# Editing a nanobody against a Xenorhabdus putative major capsid protein

The starting design is a nanobody that sits against a largely helical surface of a putative major capsid protein from Xenorhabdus, using all three CDRs and some framework. The structures here, and every call on whether an edit helps or hurts binding, are computed rather than measured.

Target, possibly one domain of the protein: MVLNSVLKKIAIPKNTMKKLLELRQQKATFTDQMRSLLTKAEDEKRSLNTDEAKQFDELRNQSDALNAEIARYEALSDEERNQAKNQPASKNLTAW

Starting binder: QVQLQESGGGLVQAGGSLRLSCVASGRAFSEYAMVWFRQAPGKERKFVAAIFDRYTSYAESVKGRFTISRDNAKNTVHLQMNSLKPEDTAVYYCHSRHVLTDSSYWGKGTQVTVSS

Here is the predicted structure of the unmutated complex.
């Protein structure tokens, strides 16, 4: 049974949210790779070597570069939802 | 596949409070909208509250009394129910819906009974 009329009050900007979820997943992938470097060194009872430290720092830089884009899509998502609350027929929101 | 398990229901006097929880199994919990519905005897299932990311929505009948929240680290959604009334008596159901794929799942429900 689908209760769509009750659910339409939660307005999700689905297209913007799709991009945001993709960016968050990409950032999580970099974070997982950083964790793997540390776990490998810990399992071998040592610190990162010079090459591993450089790789870790590059991964951190890639992860940090995504922060600004994630923040932009979070802001866009908020704006699109706020506009929909002022305009009941927005085409940018899911009809769920 | 996602399985949902509600808890926290029970018997409470009018004016009292209850906190419902729903624990979800599976991956990517943060990609799901989480919804509470309730069903009183002989009535159709009705929307209570929903949460996705930082966005919430409430049925008019519960605004100001109920608060929905989520903890993505524990795969859990909560419904804090304050100032309970006899008309809040129902089976409360947790519902999840993936925002992108529309896959959806229902819990088995938890009984809330508010006596006068």
């Amino acid at each position: 049974m689908v209760l769509n009329s009750v659910l339409k009050k939660i307005a999700i900007p689905k297209n913007t949210m799709k991009k945001l979820l993709e960016l968050r997943q990409q950032k999580a992938t970099f974070t997982d790779q950083m964790r793997s470097l540390l776990t490998k060194a810990e399992d071998e009872k040592r610190s990162l070597n010079t090459d591993e430290a450089k790789q870790f720092d590059e991964l951190r830089n890639q992860s940090d570069a995504l922060n600004a884009e994630i923040a932009r899509y979070e802001a866009l998502s908020d704006e699109e939802r706020n506009q929909a609350k002022n305009q009941p027929a927005s085409k940018n929101l899911t009809a769920w | 596949q996602v399985q949902l398990q509600e808890s926290g229901g029970g018997l409470v006097q009018a004016g009292g409070s209850l906190r419902l929880s729903c624990v979800a199994s599976g991956r990517a919990f943060s990609e799901y909208a989480m919804v509470w519905f309730r069903q009183a005897p002989g009535k159709e299932r009705k929307f209570v509250a929903a949460i996705f990311d930082r966005y919430t929505s409430y049925a008019e009948s519960v605004k100001g009394r109920f608060t929905i929240s989520r903890d993505n680290a524990k795969n859990t959604v909560h419904l804090q129910m304050n100032s309970l009334k006899p008309e809040d008596t129902a089976v409360y159901y947790c519902h999840s819906r993936h925002v992108l794929t529309d896959s959806s799942y229902w819990g088995k429900g938890t009984q809330v009974t508010v006596s006068s």

Numbering runs sequentially along each chain, not by an antibody scheme. The binder's framework residues F37 and F47 rest on target L3 and V6. CDR2 covers target K9, I10, I12 and M17, and makes polar contacts with R24, E74, S77, D78 and R81. CDR1 and CDR3 both touch target L21 and W96, and CDR3 also reaches K14 and K18.

Every edit is to the binder, and each mutant is built on the running best.

## 1. V99→L

V99, in CDR3, only grazes target I12, K14 and M17. Predicted binding after V99→L is on par with that of the starting design, which remains the running best.

The longer leucine settles against target K14, M17, K18 and L21, while binder E31 picks up target Q25 and binder D53 picks up M17. The contacts don't explain why this extra packing earns nothing.

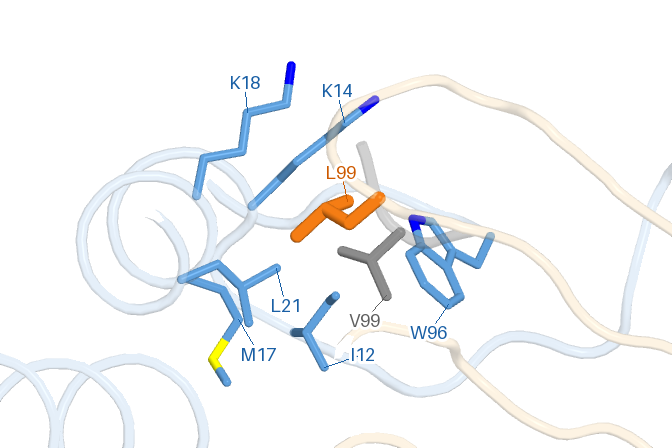
V99→L, with the old side chain in gray, the new one in orange, and target residues including K14, M17, K18 and L21 in blue. These views use one predicted model apiece and draw its polar contacts as dashes; the text follows the consensus of the predictions, so the two can differ.

## 2. F52→L, Y55→S, T56→Y, R97→L

F52 lies against target I12 and M17. Y55 hydrogen-bonds to target S77 and D78 and leans on R81, which also bonds to the backbone of binder T56. R97 touches target W96. What these edits are predicted to do to binding is weaken it, so they are dropped.

The mutant can't be placed reliably on the target. Shrinking two aromatic side chains may remove useful packing, but no single edit can be blamed.

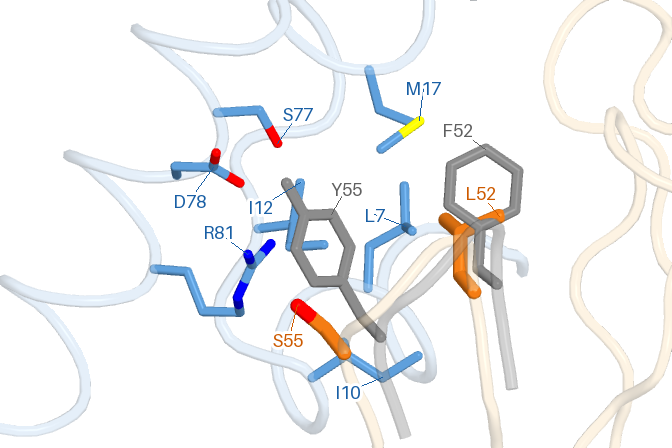
Y55→S and F52→L, with target I12, M17, S77, D78 and R81.

## 3. R54→K, Y55→F, S57→D, D102→R

R54 forms a salt bridge with target D78 and bonds to the E74 backbone, while Y55 engages target S77, D78 and R81. S57 rests on target K9 and I10, and D102 pairs with target K14. If the binder takes these edits, its complex is expected to form far less readily. None is kept.

No dependable pose emerges. An arginine facing target K14 could turn attraction into repulsion, though that is only one candidate.

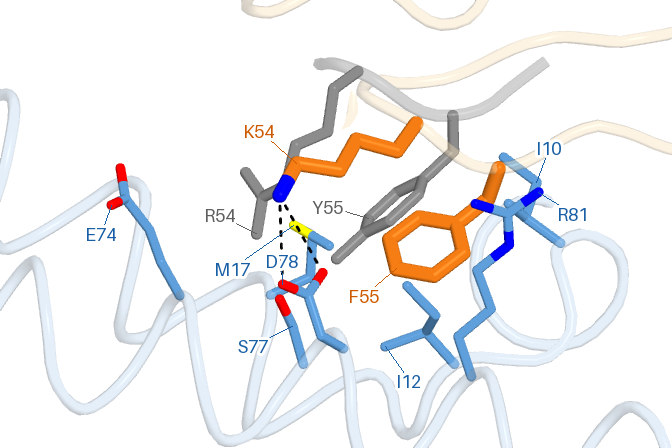
Y55→F and R54→K, with target E74, S77, D78 and R81.

## 4. D53→N, R54→K, Y55→F, S57→D

This mutant repeats those three CDR2 edits, at positions facing target K9, I10 and the E74 to R81 stretch. It also neutralizes D53, the salt-bridge partner of target R24. Modelled binding is far worse than that of the running best, which stays.

Again the placement is uncertain. Binder D102 is intact here, so CDR2 changes alone are enough for a large predicted loss.

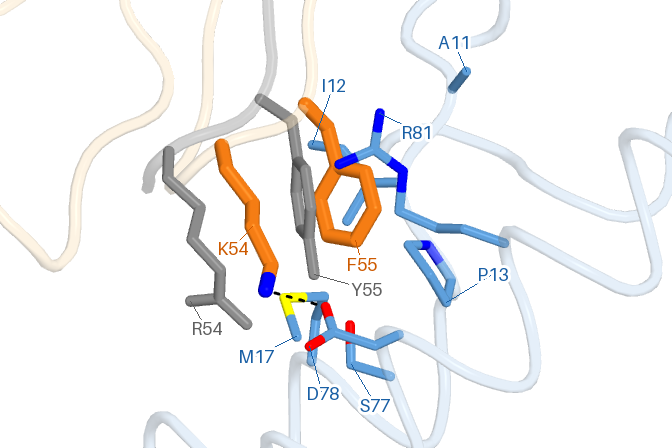
Y55→F and R54→K, shown with target I12, M17, S77, D78 and R81.

## 5. Y55→Q, S57→E, V99→Q, D102→W

Y55 sits on target S77, D78 and R81, and S57 on target K9 and I10. V99 brushes target I12, K14 and M17, and D102 pairs with that same lysine. The computed effect of the set is to weaken binding greatly, and it is discarded.

There is no trustworthy pose to inspect. Losing an aromatic ring and a salt bridge together is a plausible cause, but the edits can't be separated.

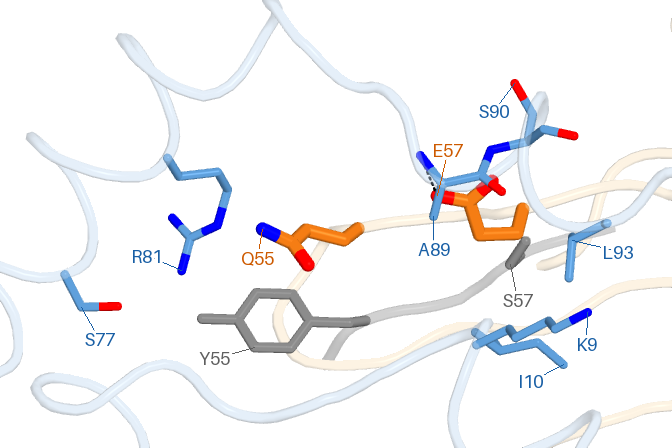
Y55→Q and S57→E, with target K9, I10, S77 and R81.

## 6. R97→S

R97, in CDR3, lies against target W96. With serine there, the complex is predicted to form about as readily, so the starting design stays.

The binder shifts, and S97 meets target L3. Binder F37 and H95 gain target V2, and binder V99 gains K14. Meanwhile F52 leaves target I12, and Y55 loses a hydrogen bond to target S77. The gains and losses may simply cancel.

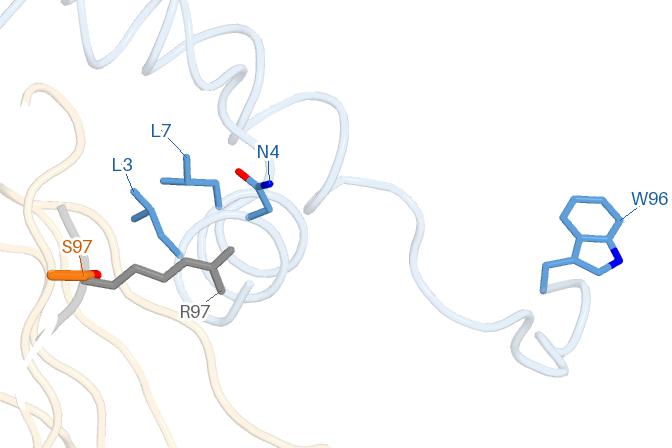
R97→S, with target L3, N4, L7 and W96.

## 7. D53→N

D53 forms the salt bridge with target R24, and asparagine keeps its shape while removing the charge. Predicted binding after D53→N is far worse than that of the running best, so aspartate stays.

The mutant has no well-defined pose. So large a loss from so small a change suggests that the charge pair anchors CDR2. This edit could account for mutant 4, although its companions there may also do harm.

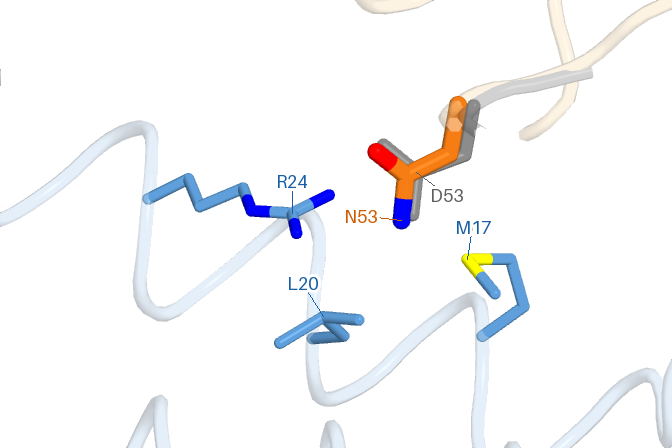
D53→N, with target M17, L20 and R24.

## 8. L100→F

L100, in CDR3, rests on target K18 and L21. What L100→F does to modelled binding is strengthen it, and this mutant becomes the running best.

The ring keeps those neighbours and adds target K14. The pose shifts, bringing binder D53 against target M17 and binder V99 against K14. R97 now hydrogen-bonds to the backbone of target A95 and W96, while D102 has no steady partner. Lysine has a long hydrocarbon stem, so the larger ring probably benefits from covering more nonpolar surface, though the repositioning may contribute too.

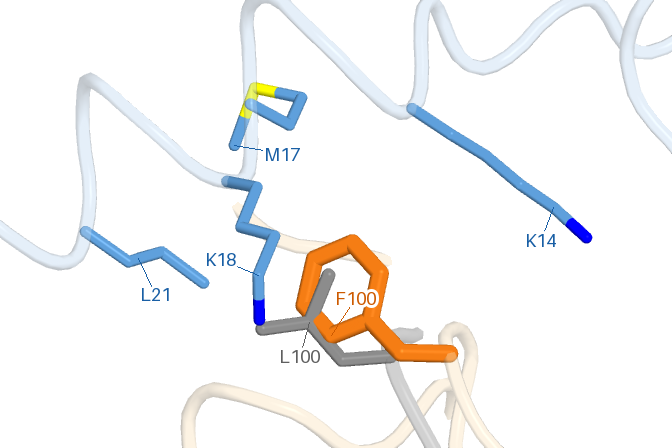
L100→F, with target K14, M17, K18 and L21.

## 9. V99→L

Beside F100, V99 contacts target I12 and K14, and its backbone hydrogen-bonds to that lysine. If this binder takes V99→L, the complex is expected to form as readily as before. The edit is not kept.

L99 touches target I12, K14, M17 and W96, and binder F47 and Y55 gain packing, but the backbone bond is gone. Added surface may just offset that loss.

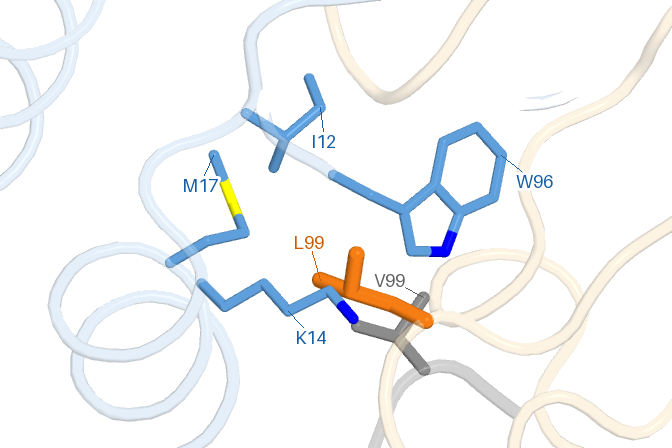
V99→L, with target I12, K14, M17 and W96.

## 10. R97→S

In the running best, R97 lies on target W96 and bonds to the backbone of target A95 and W96. Computed binding after R97→S is far worse, so the running best is unchanged.

Serine finds no lasting contact, and the binder moves. Despite some new packing elsewhere, binder A33, F52 and D53 lose target W96, I12 and M17, respectively. The same edit is neutral in mutant 6, which suggests that the F100 design leans more heavily on position 97.

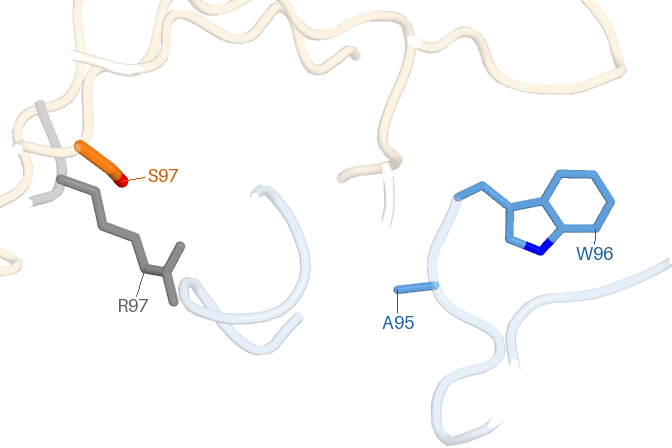
R97→S, with target A95 and W96.

## 11. R97→W

Here the same arginine, holding target A95 and W96, becomes a bulky, uncharged aromatic. What R97→W is predicted to do to binding is leave it about as is, and the edit is set aside.

The pose shifts, with the same losses at binder A33, F52 and D53 as in mutant 10. W97, however, finds target L3, L7, K14 and M17. That packing probably supplies compensation that serine cannot in this background.

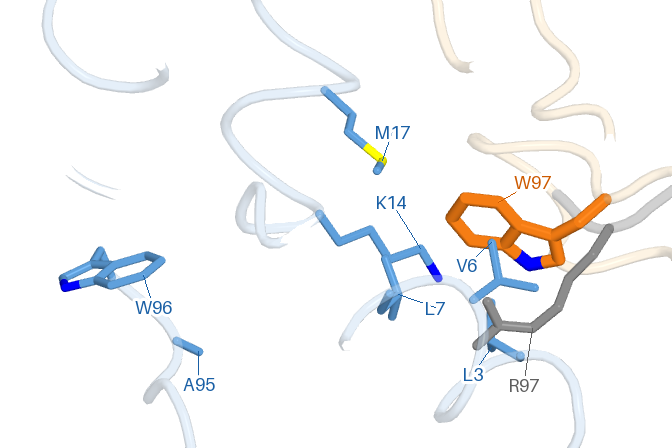
R97→W, with target L3, L7, K14, M17 and W96.

## 12. R97→S, V99→L, F100→L, D102→N

R97 holds target A95 and W96, V99 touches target I12 and K14, and F100 covers target K14, K18 and L21. D102 has no consistent contact. With all four edits, the complex is predicted to form more readily. This is the new running best, with position 100 back to leucine.

In the shifted pose, L99 spans target L3, K14, M17, K18 and L21, and L100 covers target K18, L21 and E22. S97 only skims target L3, and N102 has no steady partner. Binder A33 lets go of target W96, while binder E31 settles on target L21 and Q25 and hydrogen-bonds to the latter.

The binder seems to trade the target's C-terminus for a better fit along the K14 to Q25 helix. R97→S and V99→L bring no gain singly and D102→N is not isolated, so the credit belongs to the combination.

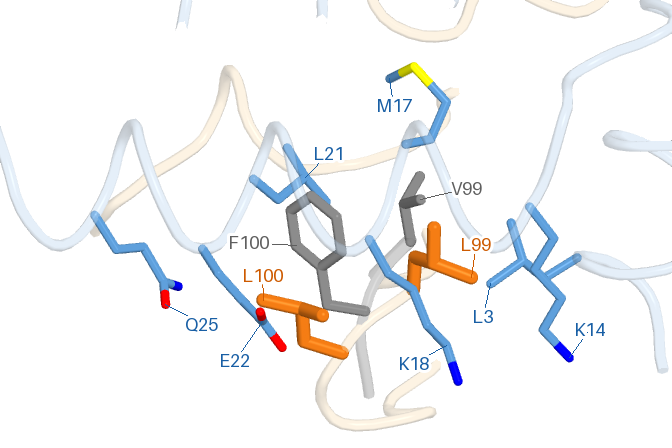
V99→L and F100→L, with the old binder laid onto the new pose beside target K14, M17, K18, L21 and E22.

## 13. A50→V, D53→E, Y55→Q, L99→R

A50 touches target V6, and D53 meets target M17 and R24. Y55 lies among target I10, I12, S77, D78 and R81, and L99 fills the patch around target M17. Predicted binding after these edits is far worse than that of the running best, and all are dropped.

No reliable pose is found. A charge in the leucine's place, a longer acid and a lost ring are all reasonable suspects.

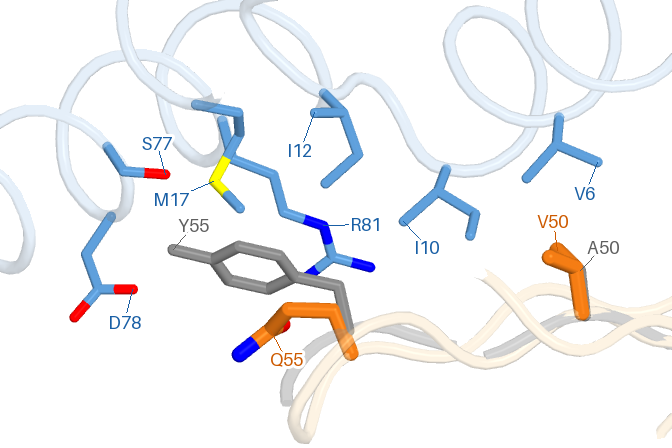
Y55→Q and A50→V, with the mutant laid onto the earlier design's pose beside target V6, I10, I12, D78 and R81.

## 14. L100→T

L100 covers target K18, L21 and E22. What L100→T does to computed binding is weaken it sharply, so leucine stays.

Threonine reaches only target K18, and binder E31 loses its packing against target L21 and Q25. Since both leucine and phenylalanine serve here, a short, polar side chain probably covers too little of the helix.

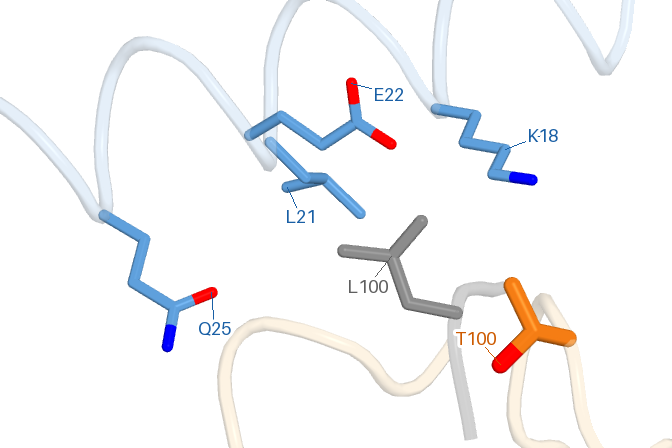
L100→T, with target K18, L21, E22 and Q25.

## 15. E31→L

E31, in CDR1, lies against target L21 and Q25 and hydrogen-bonds to the glutamine. If the binder takes E31→L, the complex is expected to form far less readily. The edit is rejected.

The mutant can't be positioned with confidence. Leucine offers packing but no side-chain hydrogen bond, so the glutamate's polar end likely matters.

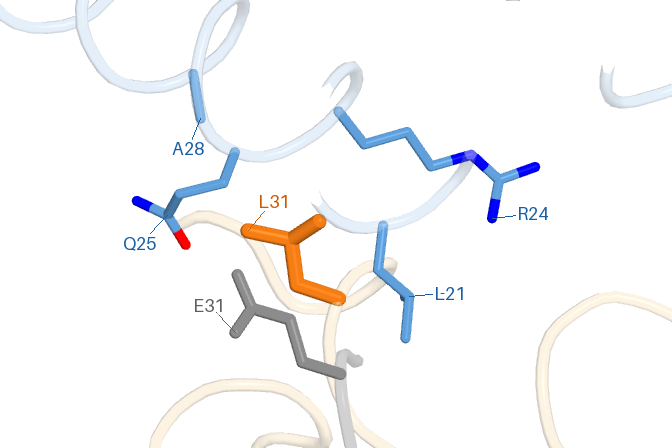
E31→L, with target L21, R24, Q25 and A28.

## 16. Y55→F

Y55 nestles against target I10, I12, D78 and R81 and hydrogen-bonds to S77 and D78. Modelled binding after Y55→F is on par with that of the running best, which keeps its tyrosine.

F55 gives up the hydrogen bonds but contacts target I12, M17, S77 and R81. Among other small rearrangements, binder R54 gains a bond to target S77. The hydroxyl appears dispensable here, perhaps because the ring does most of the work.

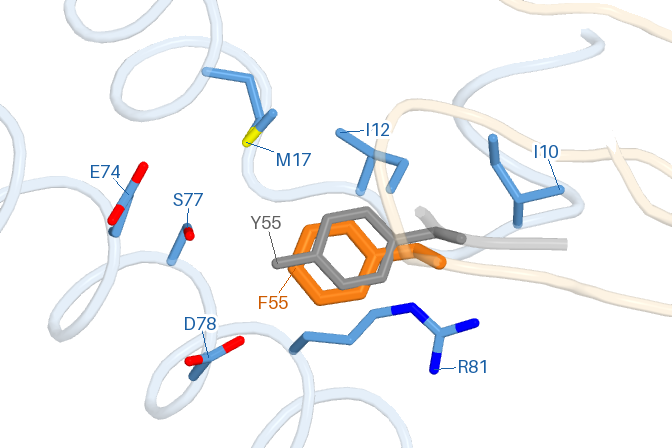
Y55→F, with target I12, M17, S77, D78 and R81.

## 17. E31→K

This edit reverses the charge of E31, the partner of target L21 and Q25. Its predicted effect is to weaken binding greatly, so glutamate stays.

Lysine makes only glancing contact with target Q25, and packing shifts elsewhere don't make up for it. Together with E31→L, this points to a need for the carboxylate, whether as a hydrogen-bond acceptor or as a negative charge beside a helix rich in basic residues.

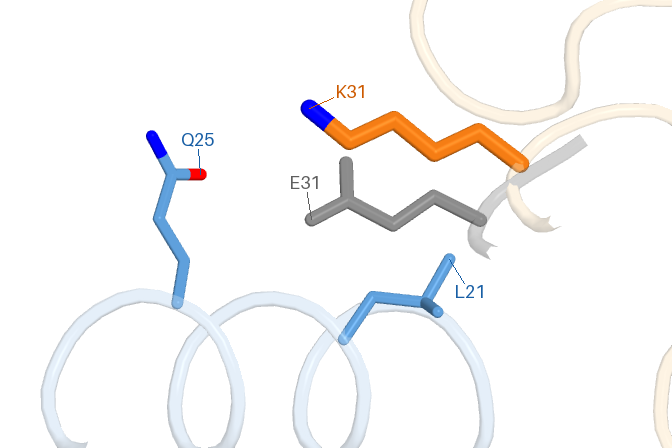
E31→K, with target L21 and Q25.

## 18. F52→M, R54→T, S57→N, L100→F

F52 rests on target L7 and M17, and R54 bonds to target E74 and D78 while sitting near the like-charged R24. S57 contacts target K9 and I10, and L100 covers target K18, L21 and E22. With these edits, the complex is predicted to form far less readily, and the running best stands.

No convincing pose is available to explain it. The lost CDR2 ring and salt bridge may be responsible, and L100→F, helpful in mutant 8, need not suit this CDR3.

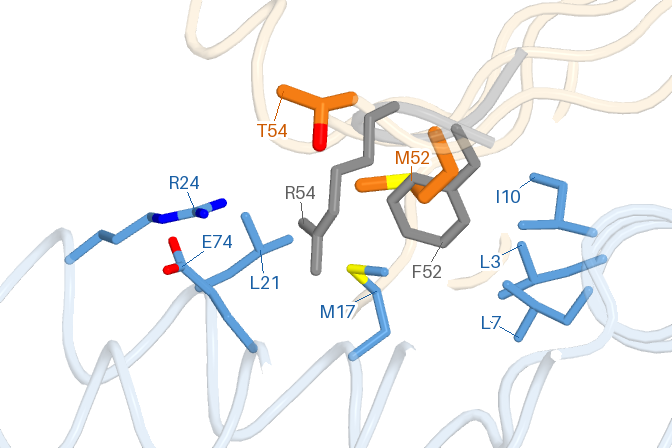
F52→M and R54→T, with target L7, M17, R24 and E74.

## The final design and what the target wants

The overall best is mutant 12, which differs from the start by R97→S, V99→L and D102→N. Its predicted binding is far better than the starting design's, though the modelled interface is only moderately confident.

Final binder: QVQLQESGGGLVQAGGSLRLSCVASGRAFSEYAMVWFRQAPGKERKFVAAIFDRYTSYAESVKGRFTISRDNAKNTVHLQMNSLKPEDTAVYYCHSSHLLTNSSYWGKGTQVTVSS

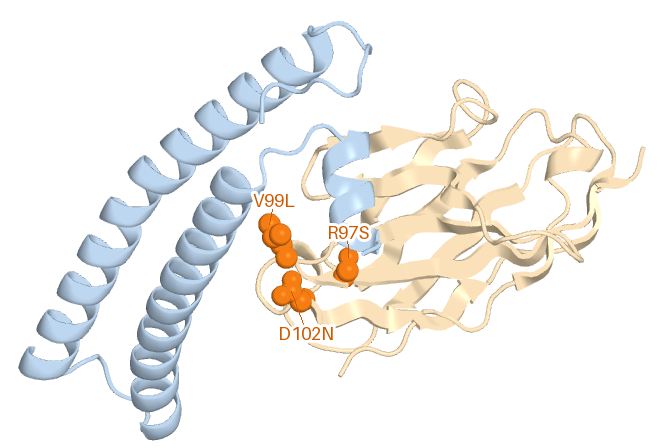
The final complex, with the target in pale blue, the binder in pale orange, and side chains that differ from the start as orange spheres.

The predictions favor a hydrophobic patch supported by acidic residues. Binder L99 and L100 cover target M17, L21 and the stems of K14 and K18. Position 100 wants a sizeable nonpolar side chain, while leucine at 99 is part of a gain only in combination. The acids are binder D53, paired with target R24, and binder E31, bonded to target Q25.

At binder position 55, either tyrosine or phenylalanine suits the surface between target I12 and R81. Binder F52, R54 and S57 look worth keeping, although they are changed only in groups. Position 97 depends on context: serine is tolerated in the designs with L100 but costly in the one with F100, where arginine or tryptophan serves.

The predictions argue against neutralizing D53, replacing E31 with leucine or lysine, or shrinking L100 to threonine. They also disfavor every mutant that rewrites several CDR2 contacts at once.